Side-chain replacements in a minibinder against a NUDIX hydrolase

The target is a NUDIX hydrolase from a Methanomicrobiales archaeon.

Target sequence: MIPGEVPMIPAARSRPVEYEARNILASGGYHASRFSGLCSPVNVVGFNTRDLLLVQVRRARKPPGSITEINARFRTDLDSLRKIGGPRYCRKELWLYNLQEGWRSFEVFPGGVMELPEPRTGGRWP

Starting binder sequence: DVRDRPLYEWTDAEWDENKEIIKEQAKALIKYLEEKAKKGNKKSANEQIKTVRDLQKDGAKDYAKKRREGREEKRRREEEERQ

The two are predicted to dock like this:
Amino acid sequence: MIPGEVPMIPAARSRPVEYEARNILASGGYHASRFSGLCSPVNVVGFNTRDLLLVQVRRARKPPGSITEINARFRTDLDSLRKIGGPRYCRKELWLYNLQEGWRSFEVFPGGVMELPEPRTGGRWP
Amino acid sequence: DVRDRPLYEWTDAEWDENKEIIKEQAKALIKYLEEKAKKGNKKSANEQIKTVRDLQKDGAKDYAKKRREGREEKRRREEEERQ
């Protein structure tokens, strides 16, 4: 067994795409803002007529191949997002940016994720 | 689903219930951020709390206005059809 530092990818590498995610939400009718600061499971918050949307934004260098891979790769981050409580609707989404695939969006549930056809604009997906 | 309908078609009960749901969601997020502030990063957490409150305030005003305007437009169309 070789002790060593495992290279950690800082959350700050998602910052450039967080502004794009905020702009996408705003263009879709959300009142949206990027959260400033460190170590947040939420990077963008959106408010529309139905819900408070909590968006975790991540950049992936390699496109993930499956839902199982997404749940494994982002488990700690997703679990942190899941812990933010609310009595009924607190929409929680993971938005993944990859240079080859662009944006992929997922609704986050306690036991998994479900891919959405595109980032939400305040209603059911198109 | 209420989200698929125009705001002006929402009943007052649906509108009021939705506002309460969003208020409770915002309170839960703010409570989470207040706990983060106690554990460090207080300045960042307080800025995030302000962001949530400003979004809620601005959004609530905007959507209430849009709902009111939609109802006025619907009423005008119905009156024109009666004539």

Every structure here is a computational prediction, and every outcome is calculated from the modelled interface rather than measured.

1. Relative to the starting design, N18D is predicted to make a far poorer binder. In helix 1 of the binder, N18 hydrogen bonds to the backbone of T49 in a target loop, whereas D18 only grazes target T49 and R50. Binder L29 also loses contact with target V45. Aspartate has much the same shape as asparagine but cannot donate a side-chain hydrogen bond, and its charge is costly to shield from water, which likely explains the drop. The starting sequence remains the working design.

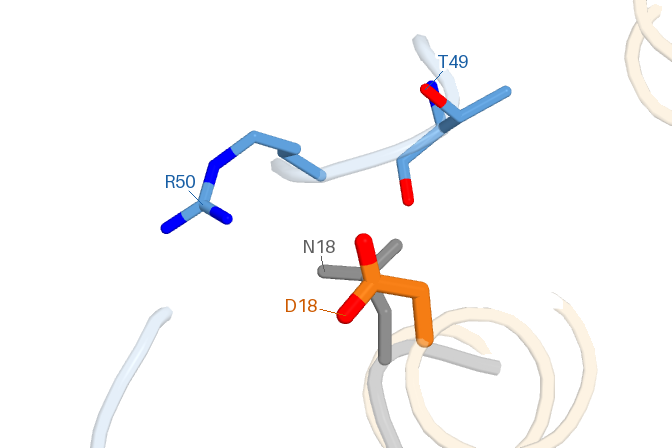
N18D beside target T49 and R50, with the old side chain in gray, the new one in orange and target residues in blue. Each close-up shows one of several predicted models, with close polar atoms joined by dashes; the text counts only contacts that most of the models share.

2. D1L is probably indistinguishable from the working design in predicted binding. Neither side chain holds a lasting contact with the target from the tip of the binder's N-terminal loop. A salt bridge appears elsewhere, between binder E24 and target R88, without evident benefit. D1 stays.

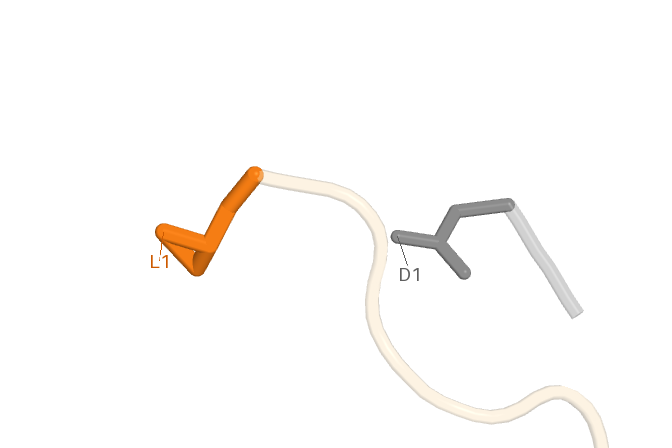
D1L, with the earlier binder overlaid on the new pose and no target residue near enough to show.

3. By the model's reckoning, the G59W mutant is a stronger binder than the working design. G59, in binder helix 2, hardly reaches target H31 and F47. Tryptophan lies against both, as well as target N48, and hydrogen bonds to the N48 backbone. Its large ring presumably covers strand surface that glycine leaves bare. Elsewhere, binder E24 and Q25 pick up target R88, and binder A28 meets target G85, while binder L29 leaves target V45 and binder Y63 loses its hydrogen bond to the target F47 backbone. G59W joins the working design.

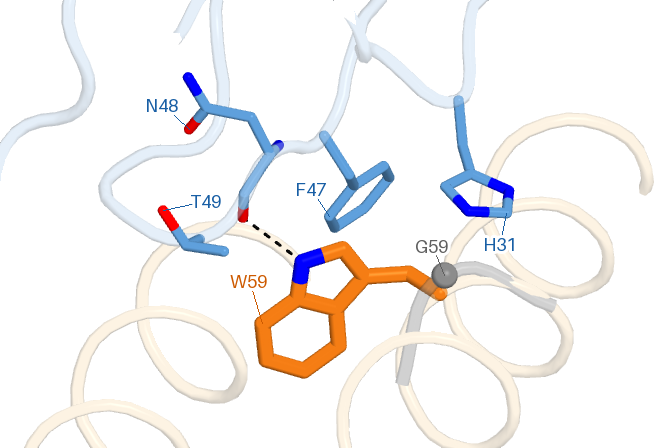
G59W with target H31, F47, N48 and T49.

4. The predicted consequence of I21M is preserved binding. Isoleucine in binder helix 1 rests against R88 in a target loop, and methionine does the same. Either nonpolar side chain seems adequate, perhaps because both can lie along the hydrocarbon part of the arginine. I21 is retained.

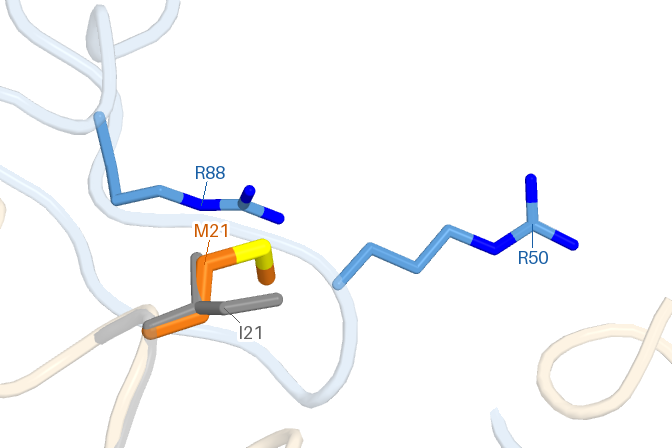
I21M with target R50 and R88.

5. Computed affinity following Q48F turns out much lower. Q48, in binder helix 2, sits against target F35 and hydrogen bonds to the backbone of target S36. Phenylalanine touches both but makes no such bond, and neighboring binder E47 loses its own hydrogen bond to S36. Farther off, binder L7 and Q25 part from target T49 and R88, respectively. A plausible reading is that a rigid, bulky ring disturbs the polar contacts around this target loop. The replacement is dropped.

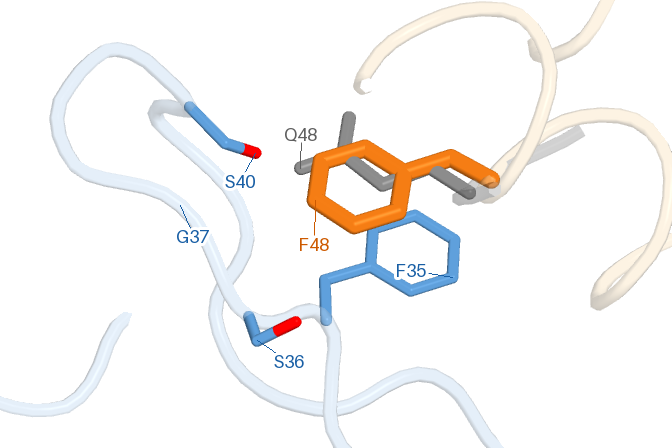
Q48F with target F35, S36, G37 and S40.

6. Relative to the working design, L55Y makes a much poorer binder in the model. From binder helix 2, L55 nestles among target strand residues H31, A32, S33, V45 and F47. Tyrosine adds a hydrogen bond to the A32 backbone but gives up V45. Among other rearrangements, binder I21, E24 and Q25 all lose their packing against target R88. The longer ring probably fits this spot badly and unsettles helix 1 as well, a cost the new bond cannot repay. L55 stays.

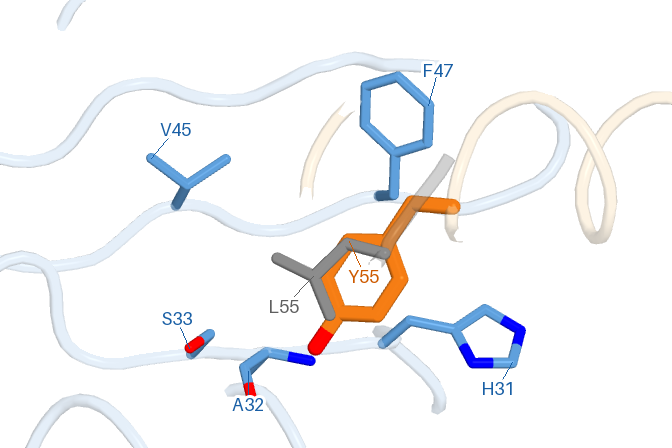
L55Y with target H31, A32, S33, V45 and F47.

7. K36R comes out of the prediction as probably no different from the working design. Lysine in binder helix 1 just brushes target S40, and arginine makes similarly faint contact with target L38, C39 and S40, while binder V52 slips off target F47. Exchanging one positive side chain for another at the rim apparently matters little, so K36 remains.

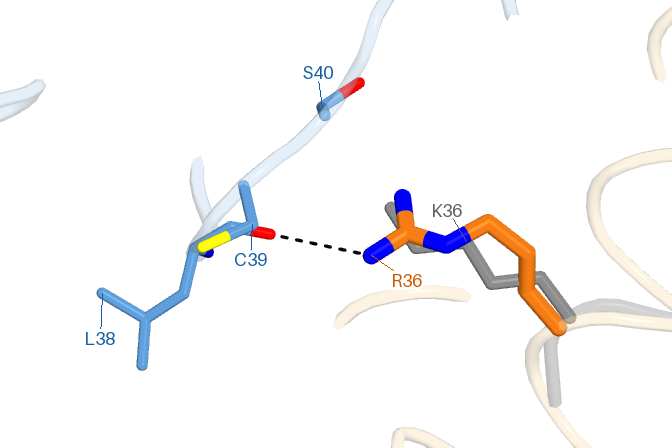
K36R with target L38, C39 and S40.

8. By the model's reckoning, the R3Q mutant binds about as well as the working design. R3, in the binder's N-terminal loop, leans on target R50 and makes a backbone hydrogen bond to it. Glutamine has no persistent target contact, which suggests that these interactions near the chain end contribute little. R3 is kept.

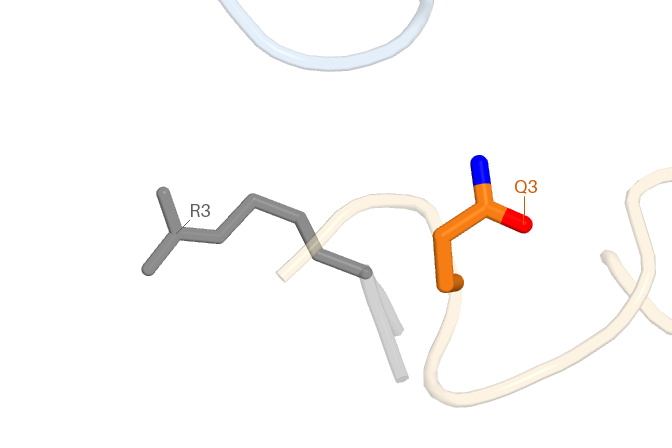
R3Q, with the earlier binder superimposed on the new pose and no target residue within drawing range.

9. The modelled consequence of W59I is weakened binding. Isoleucine in binder helix 2 still meets target H31 and F47, but both the packing against target N48 and the hydrogen bond to its backbone disappear. Binder Y63 gains a hydrogen bond to the target T49 backbone, but binder L7, I22 and E24 lose contacts. Taken with the glycine result, this suggests that the position benefits from tryptophan's reach and ring NH, beyond simple hydrophobicity. W59 stays.

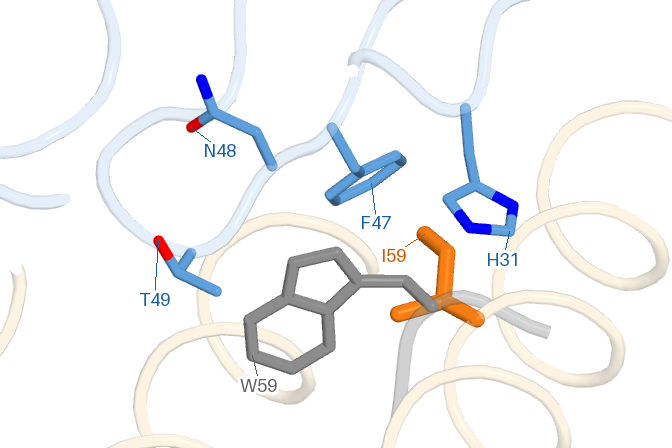
W59I with target H31, F47, N48 and T49.

10. Predicted affinity following Q48Y turns out far lower. Like glutamine, tyrosine contacts target F35 and hydrogen bonds to the target S36 backbone, so having that bond is not enough. Binder E47 again loses its hydrogen bond to S36, and binder V52 and L55 let go of target F47 and V45, respectively, although binder N41 gains target L38. Both aromatic replacements add bulk and cost the E47 bond, which points to crowding at this loop. Q48 is retained.

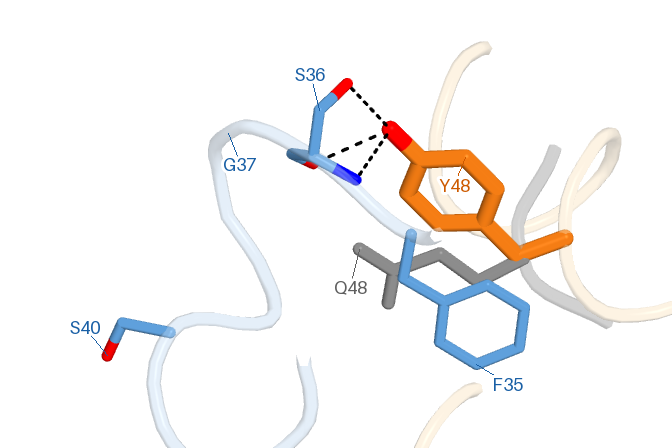
Q48Y with target F35, S36, G37 and S40.

11. Relative to the working design, K19F is predicted to make a better binder. Neither lysine nor phenylalanine at this helix 1 position has a steady contact with the target, so direct contacts do not explain the gain. Elsewhere, binder R5 gains a backbone hydrogen bond to target R50, and binder L7 and W10 settle against that arginine as binder R3 stops packing there. Binder Q25 loses its hydrogen bond to the target L52 backbone, and binder W59 leaves target H31. The phenylalanine may act indirectly by repositioning the binder's N-terminal loop. K19F is carried forward alongside G59W.

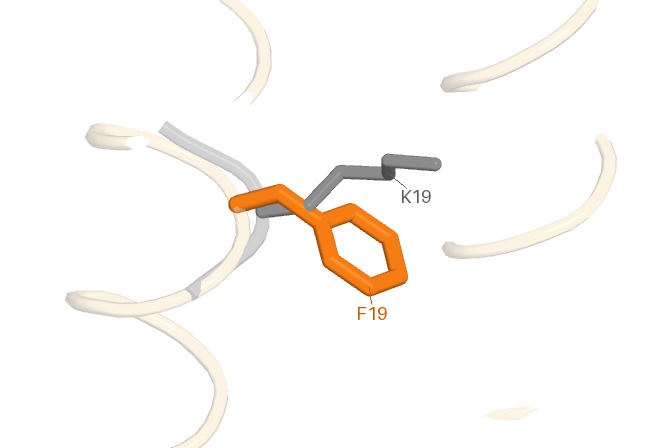
K19F, with no target residue close enough to appear.

12. D62E is probably level with the working design in computed binding. Aspartate and glutamate both lie against target H31 from binder helix 2. The charge is the same, and the extra methylene seems to be accommodated without finding a new partner. D62 remains.

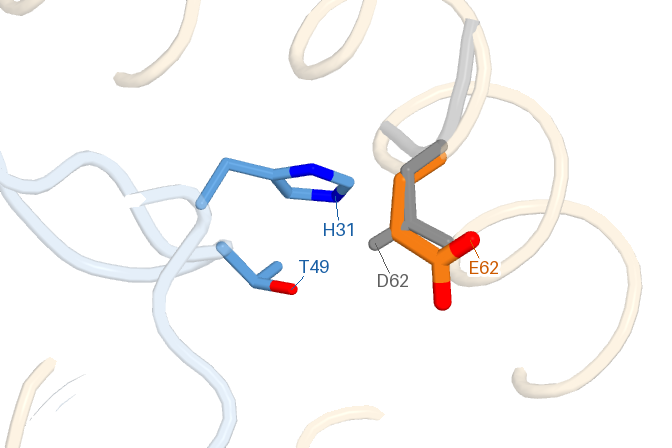
D62E with target H31 and T49.

13. In the model's estimate, the Q56K mutant is as good a binder as the working design. Either side chain reaches from binder helix 2 to target F47. The contact may depend on the methylene groups the two share, leaving the choice of amide or charged tip unimportant. Q56 stays.

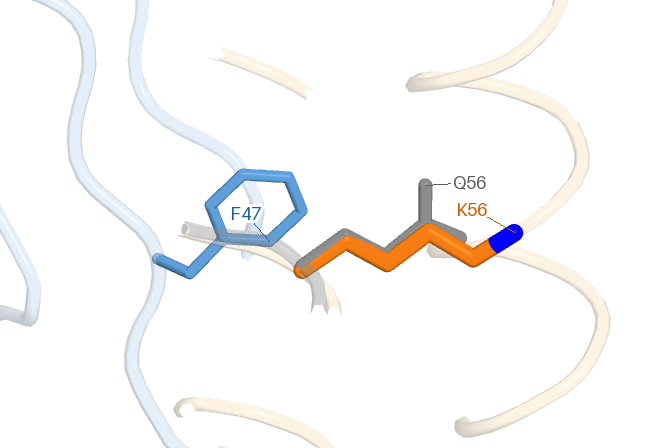
Q56K with target F47.

14. The expected consequence of E17Q is essentially unchanged binding. E17, in binder helix 1, only skims target R88, and glutamine has no regular partner on the target. Binder Y32 also loses contact with target P41. Although glutamate and arginine carry opposite charges, this pair is probably too loosely associated to matter. The replacement is not adopted.

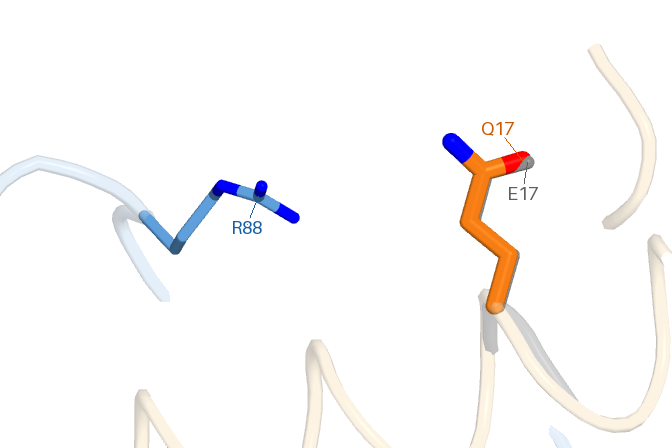
E17Q with target R88.

15. Modelled affinity following L33F turns out about the same. Leucine and phenylalanine in binder helix 1 both press against target F35, though the mutant loses the contact between binder L29 and target V45. There appears to be room for a ring here, but no net reward for it. L33 is kept.

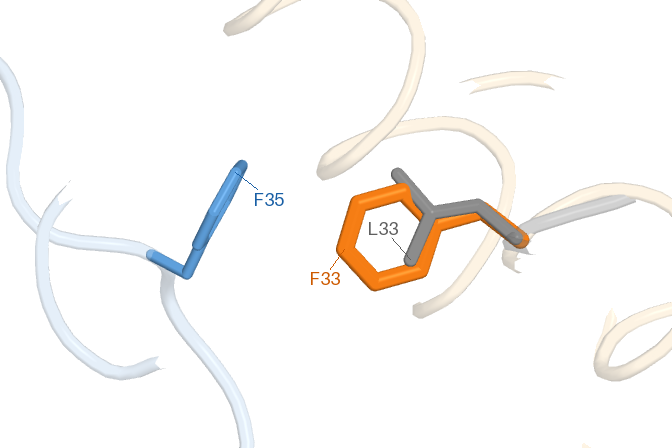
L33F with target F35.

16. Relative to the working design, L29R is predicted to make a far poorer binder. L29, in binder helix 1, sits in a hydrophobic patch formed by target V45, L54 and I84. Arginine abandons it for target P41, and the binder shifts on the target. Binder A28 loses target G85, and binder Y32 loses target P41 and I84. Most likely the patch cannot house a long, charged side chain, and the interface rearranges to avoid burying it. L29 stays.

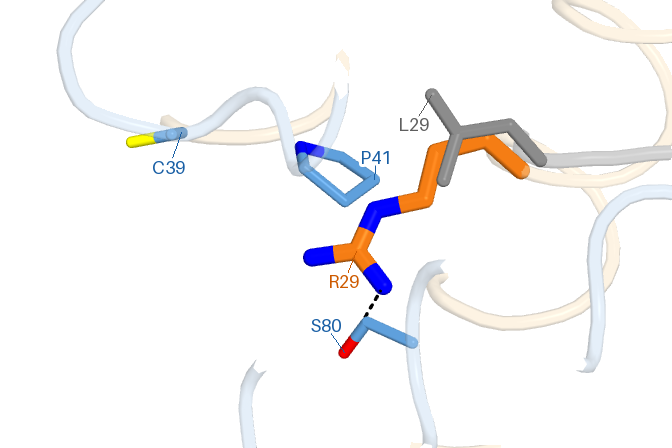
L29R with target C39, P41 and S80, the earlier binder overlaid on the new pose.

The best design overall carries K19F and G59W. Its interface is modelled with confidence, and it is predicted to bind far better than the starting design.

Final binder sequence: DVRDRPLYEWTDAEWDENFEIIKEQAKALIKYLEEKAKKGNKKSANEQIKTVRDLQKDWAKDYAKKRREGREEKRRREEEERQ

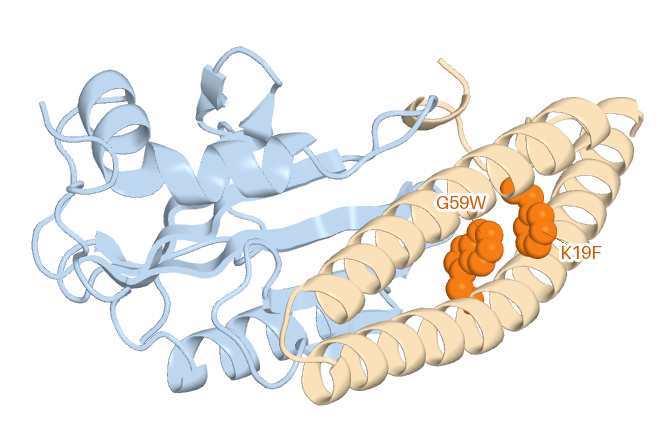
The whole final complex, with the target in pale blue, the binder in pale orange and the K19F and G59W side chains as orange spheres.

Against this target, the predictions favor a binder that covers the exposed strands with well-fitted nonpolar side chains. That means leucine at binder position 29 for target V45, L54 and I84, and leucine at 55 for target H31 to S33, V45 and F47. At binder position 59, tryptophan does better than glycine or isoleucine, covering target F47 and reaching the N48 backbone. At the flanking target loops, the preference is for neutral amides: binder N18 for the target T49 backbone, and binder Q48, with E47 beside it, for target S36. Phenylalanine at binder position 19 is also favored, possibly through the way the binder's N-terminal loop gathers around target R50.

The replacements tried at binder positions 1, 3, 17, 21, 33, 36, 56 and 62 make little predicted difference. The ones to avoid, according to the models, are aspartate at binder position 18, arginine at 29, and aromatic bulk where a smaller side chain already fits, namely phenylalanine or tyrosine at 48 and tyrosine at 55.